# Reading an antibody interface on a SpoOB domain

The starting design was an antibody Fv lying across the β-strands of a SpoOB alpha-helical domain-containing protein from Planococcaceae. Every structure here is a computed model, and every effect on binding was inferred from those models, never measured.

Target sequence: MSKHQSLNVNEVLRFANHDFMNQLQLIKMNLDLGRLEEAKNAVEHTAEQCKTFFSINKMGLPKTIDWIHTLEWRYPSIHVKVETNIDEKINQEADNVVCDYLEGAILHIYEALDPFVDQQLSLQIYASNQQFEIEFHLIGHWSQKEHYHILKHPFIMNEEISFTQNEWHMIITKKEGI

Starting design: VH: EVQLQESGPSLVKPSQTLSLTCSVTGDSVADNGWSWIRKFPGNKLEYMGYINVAGNTHYHPSLKSRISITRDTSKNQYYLQLNSVTTEDTATYYCARRFLNYWGQGTSVTVSS VL: DIVLTQSPATLSVTPGDSVSLSCRASQSVSFVLHWYQQKSHESPRLLIKYAEYRDSGIPSRFSGSGSGTDFTLSINSVETEDFGMYFCQQSKTRHRTFGGGTKLEIK

Predicted starting complex, target first:
């Protein structure tokens, strides 16, 4: 168990409640200021986050799902967006491998992040036909220059599209036969 | 520098199979994902599908019954096979690296009796 | 299929003008929309990814905005090299789709 992966139930509830209250406060503030269109947009944004939460759960990978849902709370210097296109559950044998690979990627970069620059992570998750792909796209600024090539994960392949000090874009999938 | 070049027939008869080759230089076919896109008369682009770094494929649903994308990493090439073509498959066909940041020059294919 | 509708179909401008090209999706694509340029006799070129981020080497006069269903590509002070076709493309689904294109031409 990594120290950075686990939140107990009380911590989860506290973070989720704080996020929800922040969303409600934003809506109320826009209403109080007479900004009806901004208030409607905030409601629509909140609704879309709820839909994304449900869609992520379709993966069928309990550890990876929990990792995604808690990511911003465990790594507050990164703002996270997630999109999914999931037609089937992913084979549970992939769960530990995928979760560990993604955690390793965050740990590779996190301490090198520039604290004065917004860091935006976009995750796109595709699953169909007994296959999956996770697109990892980080935009921001960091001092890390070393590529994330821990000696090849036995069951993960990656396609690195770019790695600079402002953009890290890769797509990961499992090797055939796991 | 990554370069892609399409090759294959410019004329194919209806009901036959269209087969195209993409030759890649400056990059390894084994280390990346690769796509086929086509541009119809009238400037409509269609993403046909891709083969990923693991060799797994994904196709446009309307093409899934008749498309095949394969690769030969020893020749540094990947391929499009489109079965049972009709005149509506007349287009310029492009190969491209999967995120579409490198494209071939395109090859014009006409399907006509 | 997610349908992307681009407007206008043709935009005639004088070099130096600033312009905006529209892309509207039939359903939300969230932030996963990209813009390409295709000049005559050339292959498409990626300009903007994820609605707002310029690809490497793209001039700062190009910018993108929008989310959900409504997206805009803006070109500040059009240069003669900018004339050609512009396409939007969504990747929210693995079955990716392109818009019908906007032709930017000299007035």
């Amino acid at each position: 168990m990594s120290k950075h992966q686990s939140l107990n139930v009380n911590e989860v509830l506290r973070f989720a409640n704080h996020d929800f209250m922040n969303q409600l406060q934003l809506i109320k503030m826009n209403l109080d200021l007479g900004r009806l269109e901004e208030a409607k947009n905030a409601v629509e944004h909140t609704a879309e986050q709820c839909k994304t939460f449900f869609s992520i759960n379709k993966m069928g990978l309990p550890k990876t799902i929990d990792w995604i849902h808690t990511l911003e709370w465990r790594y507050p210097s990164i703002h996270v967006k997630v999109e999914t296109n999931i037609d089937e559950k992913i084979n549970q044998e992939a769960d530990n491998v995928v979760c560990d690979y993604l955690e390793g990627a965050i740990l590779h970069i996190y301490e090198a992040l520039d604290p004065f620059v917004d860091q935006q992570l976009s995750l796109q998750i595709y699953a169909s036909n007994q296959q999956f792909e996770i697109e990892f796209h980080l935009i921001g600024h960091w001092s890390q220059k070393e590529h994330y090539h821990i000696l090849k994960h036995p069951f993960i392949m990656n396609e690195e599209i770019s790695f600079t000090q402002n953009e890290w874009h890769m797509i990961i999938t499992k090797k055939e036969g796991i | 520098e990554v370069q892609l070049q399409e090759s294959g027939p410019s004329l194919v008869k209806p009901s036959q199979t269209l087969s195209l080759t993409c030759s890649v230089t400056g990059d390894s076919v084994a280390d990346n994902g690769w796509s086929w896109i086509r541009k119809f008369p009238g400037n409509k682009l269609e993403y046909m599908g891709y083969i990923n770094v693991a060799g797994n494929t994904h196709y446009h649903p309307s093409l899934k019954s008749r498309i095949s994308i394969t690769r030969d990493t020893s020749k540094n090439q990947y391929y499009l096979q489109l079965n049972s073509v009709t005149t509506e498959d007349t287009a310029t066909y492009y190969c491209a690296r999967r995120f579409l940041n490198y494209w071939g020059q395109g090859t014009s294919v006409t399907v006509s009796s | 299929d997610i349908v992307l509708t681009q407007s206008p179909a043709t935009l005639s401008v004088t070099p130096g003008d600033s312009v905006s090209l529209s892309c509207r999706a039939s359903q939300s694509v969230s932030f996963v929309l990209h813009w390409y340029q295709q000049k005559s006799h050339e292959s498409p070129r990626l300009l903007i990814k994820y609605a707002e981020y310029r690809d490497s080497g793209i001039p700062s006069r190009f910018s993108g905005s929008g989310s959900g269903t409504d997206f805009t590509l803006s070109i500040n002070s059009v240069e003669t090299e900018d004339f050609g076709m512009y396409f939007c493309q969504q990747s929210k689904t693995r079955h990716r789709t392109f818009g019908g294109g906007t032709k930017l031409e000299i007035k």

Numbering runs sequentially along each chain rather than by an antibody scheme. Binder residues are labelled heavy or light, and all others belong to the target.

Heavy Tyr50, Asn52 and Arg98 converged on the target's Glu133, while the heavy Gly33 backbone hydrogen-bonded to Glu159. Heavy Phe99 rested against Ile161 and His169. The light chain covered the neighbouring strands, with light Ser30 and Lys92 engaging Glu83 and light Lys49 pairing with Glu167. This design served as the initial lead.

## Around Tyr126 and Gln131

The predicted effect of heavy D31I + V53Y + light R94Y on target engagement was about neutral. Heavy Ile31 only grazed Glu159, like the aspartate before it. Heavy Tyr53 kept valine's contacts with Met157 and Glu159 and added Asn158. Light Tyr94 replaced arginine against Tyr126, suggesting that this contact did not need a charge.

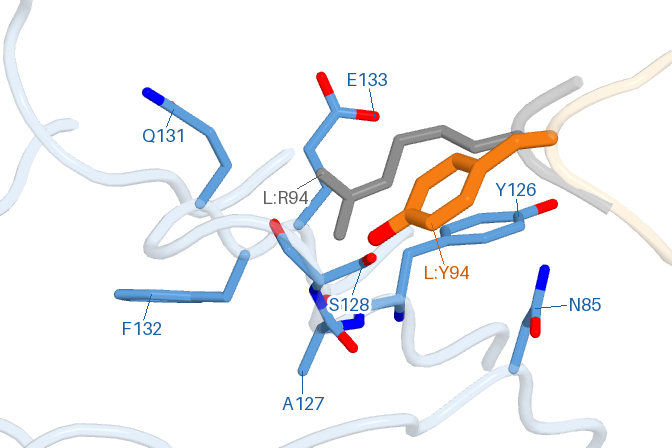
Light R94Y near the target's Tyr126 and Glu133, with the old side chain gray, the new one orange and target residues blue. These views use one predicted model apiece and draw its polar contacts as dashes; some don't hold up in repeat predictions, and the text doesn't count them.

With heavy N56L + R97S + light R94E, the modelled association deteriorated sharply. Heavy Leu56 and light Glu94 still touched Gln131 and Tyr126, respectively, but heavy Ser97 lost arginine's faint contact with Ile161, and heavy Tyr50 let go of Glu133. A new negative charge beside this acidic face may have contributed.

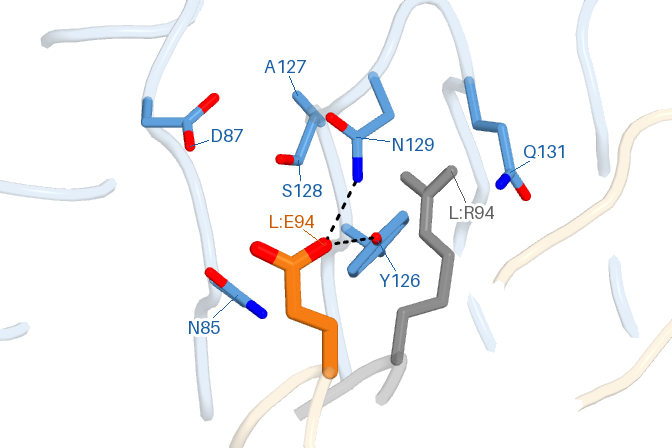
Light R94E beside the target's Asp87, Tyr126 and Ser128.

Where heavy N56G + light S91G + K92Y were made, predicted affinity slipped. Heavy Gly56 hardly reached Gln131, and light Gly91 lost serine's backbone hydrogen bonds to Gln124 and Tyr126. Light Tyr92 hydrogen-bonded to Glu83 and, through its backbone, to Tyr126, but could not reproduce lysine's salt bridge to Glu83.

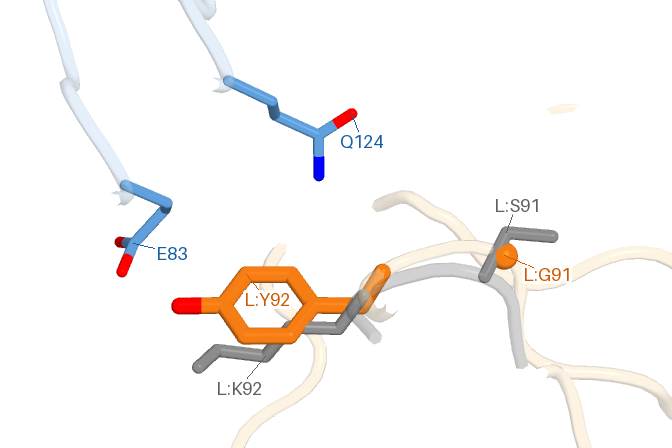
Light K92Y + S91G near the target's Glu83 and Gln124, with the old binder laid onto the new pose.

For heavy N32G + N56D + light V32L, computed engagement was comparable to the lead's. Heavy Gly32 gave up most of asparagine's contact with Glu159, heavy Asp56 stayed against Gln131, and the longer light Leu32 reached Glu83 as well as Gln124. Small gains and losses may have cancelled.

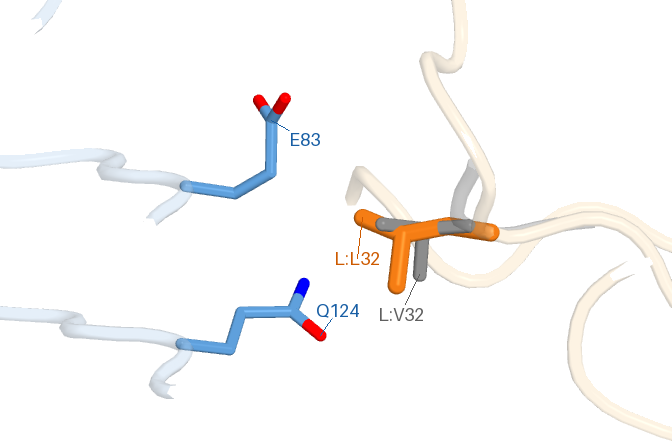
Light V32L beside the target's Glu83 and Gln124.

## The heavy loops over Glu133 and Glu159

With heavy Y50F + V53T + R98L, the predicted association weakened. Heavy Thr53 kept valine's contacts and added a hydrogen bond to Glu159. However, heavy Phe50 lacked the hydroxyl and heavy Leu98 the charge that had engaged Glu133, and both lost touch with the target. Leaving that carboxylate with fewer partners plausibly outweighed the new bond.

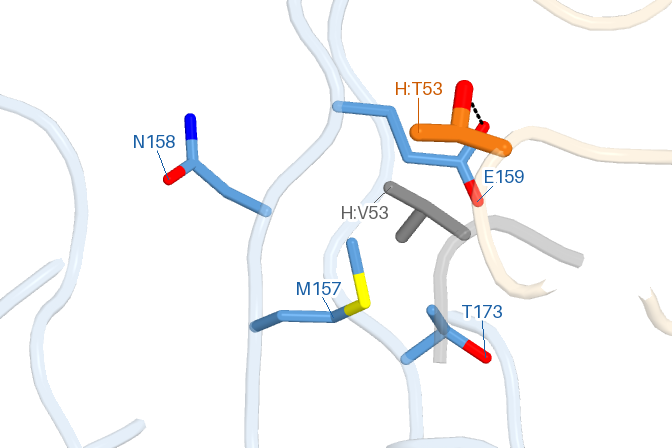
Heavy V53T near the target's Met157, Asn158 and Glu159.

Where heavy N32R + F99T + N101D were made, predicted affinity climbed, and this variant became the current lead. Heavy Arg32 kept asparagine's contact with Glu159 and added a hydrogen bond to the Glu160 backbone. Heavy Thr99 met Ile161 and His169 just as phenylalanine had, while heavy Asp101 remained at the fringe of Ile161. Elsewhere, heavy Asn56 gained a hydrogen bond to Gln131 and light Tyr50 lost one to Glu135. A long, positive side chain suits the acidic patch, though no single mutation could be credited.

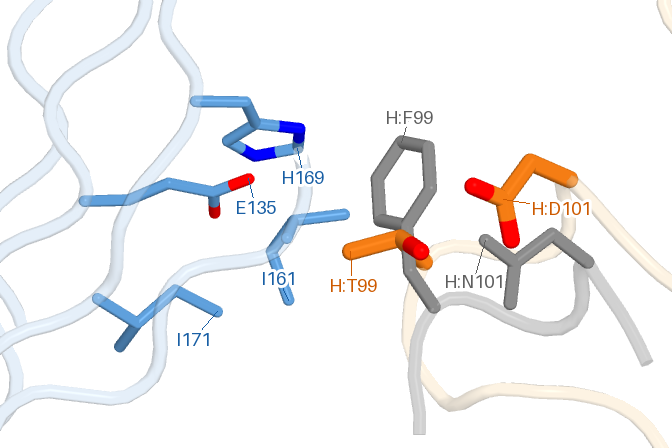
Heavy F99T + N101D near the target's Ile161, His169 and Ile171.

The modelled effect of heavy Y50W + light S28R + K49Y was roughly neutral. Heavy Trp50 lost tyrosine's hydrogen bond to Glu133, while light Arg28 turned serine's hydrogen bond with Glu48 into a salt bridge. Light Tyr49 traded lysine's salt bridge to Glu167 for contact with His137 and Ile139. Heavy Arg98 also picked up Glu159, so gains may have offset losses.

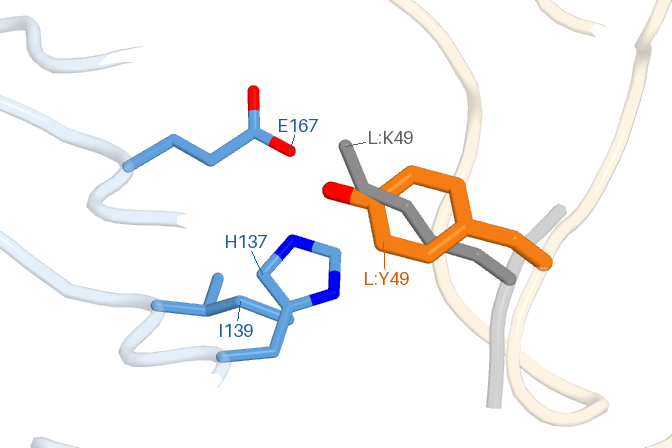
Light K49Y among the target's His137, Ile139 and Glu167.

With heavy D31E + N56D + R98A, the predicted association deteriorated severely, and no reliable binding arrangement emerged. In the lead, heavy Asp31 had only skirted Glu159, heavy Asn56 had touched Gln131 and Glu176, and heavy Arg98 had paired with Glu133. Removing a positive charge while adding a negative one probably suited this surface poorly, although N56D had been tolerated earlier.

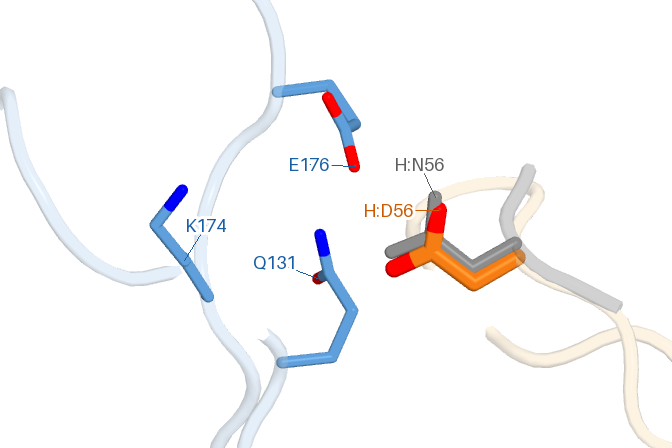
Heavy N56D near the target's Gln131, Lys174 and Glu176, with the variant laid onto the earlier design's pose.

Where heavy Y50K + N52V + light T93V were made, computed affinity fell. Heavy Lys50 formed no salt bridge to replace tyrosine's hydrogen bond with Glu133, and heavy Val52 could not make asparagine's bonds to Glu133 and Thr173. Light Val93 stayed as peripheral as threonine. A positive charge near the glutamate was apparently no substitute for well-placed donors.

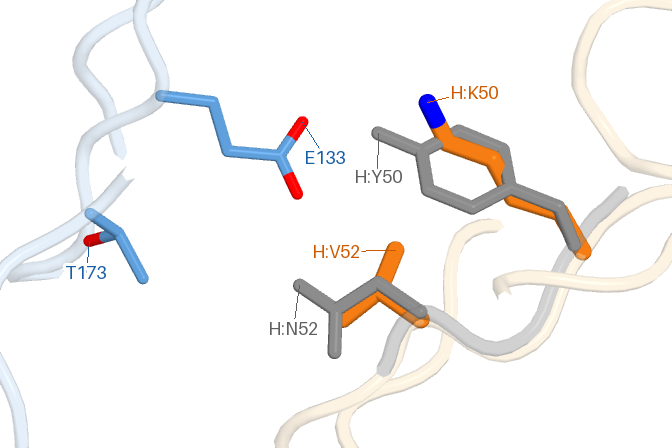
Heavy N52V + Y50K facing the target's Glu133 and Thr173.

## Across the sheet, from Glu83 to Glu159

For heavy G33R + light Y50H + T93R, predicted engagement was greatly reduced. Heavy Arg33 kept glycine's backbone bond and formed salt bridges to Glu133, Glu135 and Glu159, but heavy Arg98 lost Glu133 and heavy Asn52 lost Thr173. Light His50 still touched His137, without tyrosine's hydrogen bond or Ser122 contact, and light Arg93 remained marginal. The bulk at heavy position 33 may have disrupted an existing network.

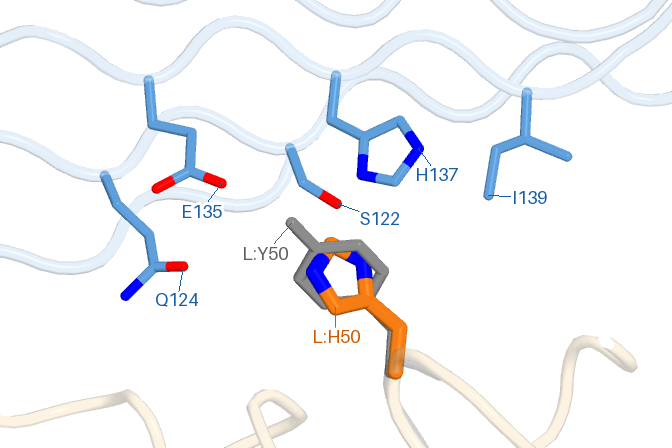
Light Y50H near the target's Ser122, Glu135 and His137.

With heavy G33R + R97I + light K92E, the computed association became far weaker, leaving no trustworthy pose to inspect. Heavy Arg97 had only brushed Ile161, but light Lys92 had paired with Glu83, which a glutamate would be expected to repel. Crowding at heavy position 33 was another possible cause.

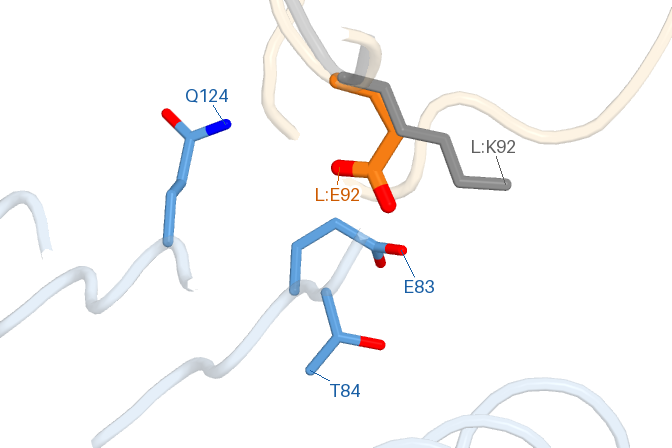
Light K92E near the target's Glu83 and Gln124, with the variant laid onto the earlier design's pose.

Where heavy R98P + light S28N + Y50S were made, predicted affinity was about preserved. Heavy Pro98 abandoned the Glu133 salt bridge, light Asn28 lost serine's bond to Glu48, and light Ser50 retained only a trace of tyrosine's contact with His137. The contacts did not explain this tolerance, but heavy Arg98 was evidently not indispensable in the models.

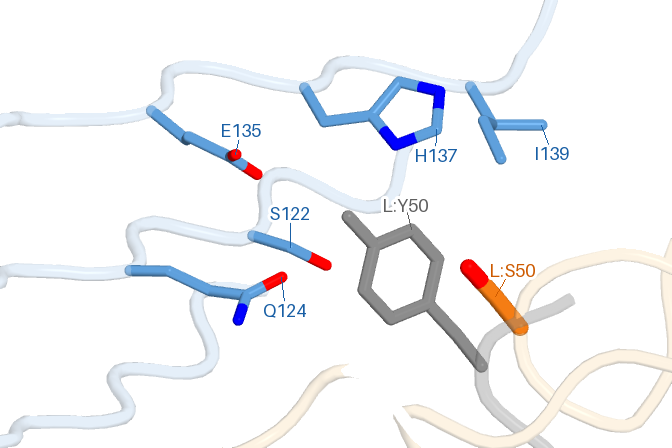
Light Y50S beside the target's Ser122, Gln124 and His137.

The computed effect of heavy Y50F + light S28R + S30Y was to reduce engagement. Light Arg28 formed salt bridges to Glu44 and Glu48, but light Tyr30 lost serine's hydrogen bonds to Glu48 and Glu83. Heavy Phe50 again left Glu133. The new charge pairs apparently did not cover those losses.

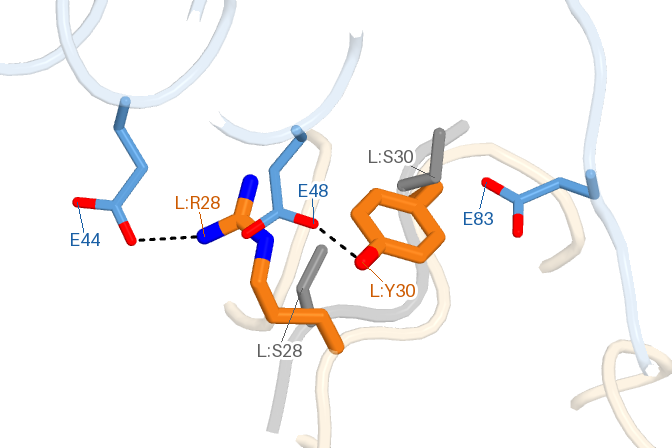
Light S30Y + S28R near the target's Glu44, Glu48 and Glu83.

With heavy G33I + V53N + light K92E, the predicted association worsened drastically, and the binder could not be placed with confidence. The mutations put a branched side chain where heavy Gly33 had approached Glu159, removed heavy Val53's nonpolar surface from Met157, and reversed the charge facing Glu83. Any of these could have mattered.

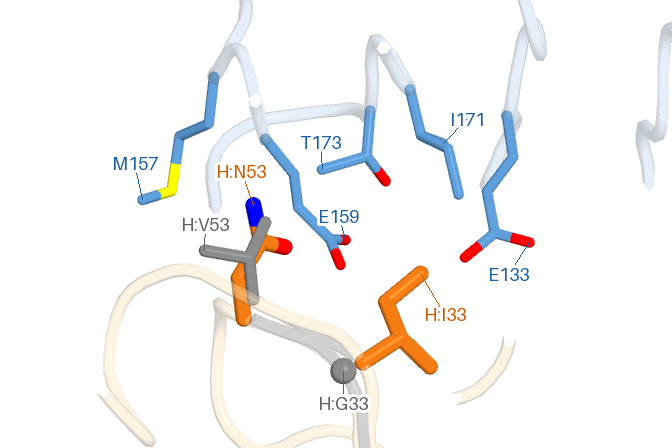
Heavy V53N + G33I near the target's Met157, Glu159 and Ile171, with the variant laid onto the earlier design's pose.

Where heavy N56D + R98S + T99N were made, modelled affinity dropped steeply, again without a dependable pose. The lead's heavy Asn56 had bonded to Gln131, Arg98 to Glu133, and Thr99 had lain against Ile161 and His169. As with N56D + R98A, the shift toward negative charge was a plausible cause.

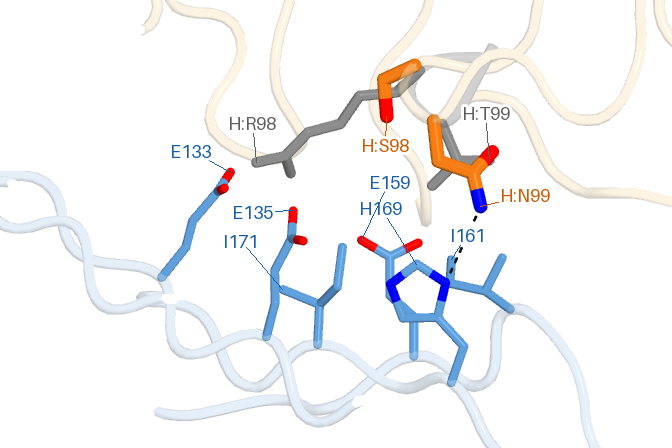
Heavy T99N + R98S near the target's Glu133, Ile161 and His169.

For heavy H58N + light F31W + Y50R, predicted engagement improved, making this the current lead. Neither histidine nor asparagine at heavy position 58 held contact with the target. Light Trp31 covered Lys81, Val82, Glu83 and Ser122, as phenylalanine had, while light Arg50 stayed against His137 but lost tyrosine's hydrogen bond and Ser122 contact. Elsewhere, heavy Arg98 gained a salt bridge to Glu159 and light Thr93 settled against Asn85, though heavy Asn52, Asn56 and Thr99 shed contacts. A broader ring and extra positive charge may have helped, but neither was tested alone.

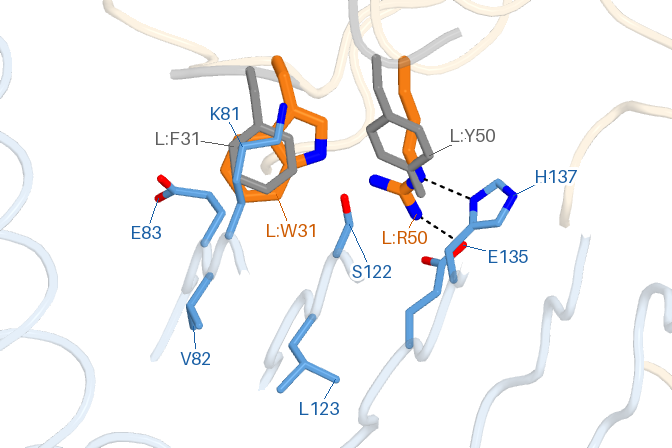
Light F31W + Y50R near the target's Lys81, Glu83, Ser122 and His137.

## The whole interface

The best design overall combined heavy N32R + F99T + N101D with heavy H58N + light F31W + Y50R. Its interface was confidently modelled, and it was predicted to bind better than the start.

Final design: VH: EVQLQESGPSLVKPSQTLSLTCSVTGDSVADRGWSWIRKFPGNKLEYMGYINVAGNTNYHPSLKSRISITRDTSKNQYYLQLNSVTTEDTATYYCARRTLDYWGQGTSVTVSS VL: DIVLTQSPATLSVTPGDSVSLSCRASQSVSWVLHWYQQKSHESPRLLIKRAEYRDSGIPSRFSGSGSGTDFTLSINSVETEDFGMYFCQQSKTRHRTFGGGTKLEIK

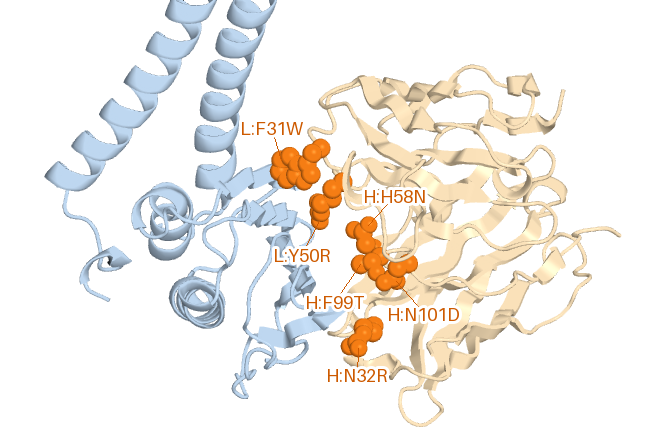
The final complex, with the target pale blue, the binder pale orange and side chains that differ from the start as orange spheres.

The predictions favored well-placed donors and positive charges around the target's glutamates. At Glu133, that meant heavy Tyr50, Asn52 and Arg98, although variants with heavy Trp50 or Pro98 held level. At Glu159 and Glu160, it meant glycine at heavy position 33 beside a long heavy Arg32. At Glu83, it meant a small hydroxyl at light Ser30 and a positive charge at light Lys92.

Nonpolar contacts completed the favored interface, with valine or tyrosine at heavy position 53 against Met157, heavy Thr99 against Ile161, and a broad aromatic at light position 31 over Lys81 and Val82. Light position 50 accepted side chains as different as serine and arginine.

The models argued against bulk at heavy position 33, glutamate at light positions 92 or 94, replacing heavy Arg97, and combining heavy N56D with the loss of heavy Arg98. Each appeared only in variants predicted to bind far more weakly, though always alongside other mutations.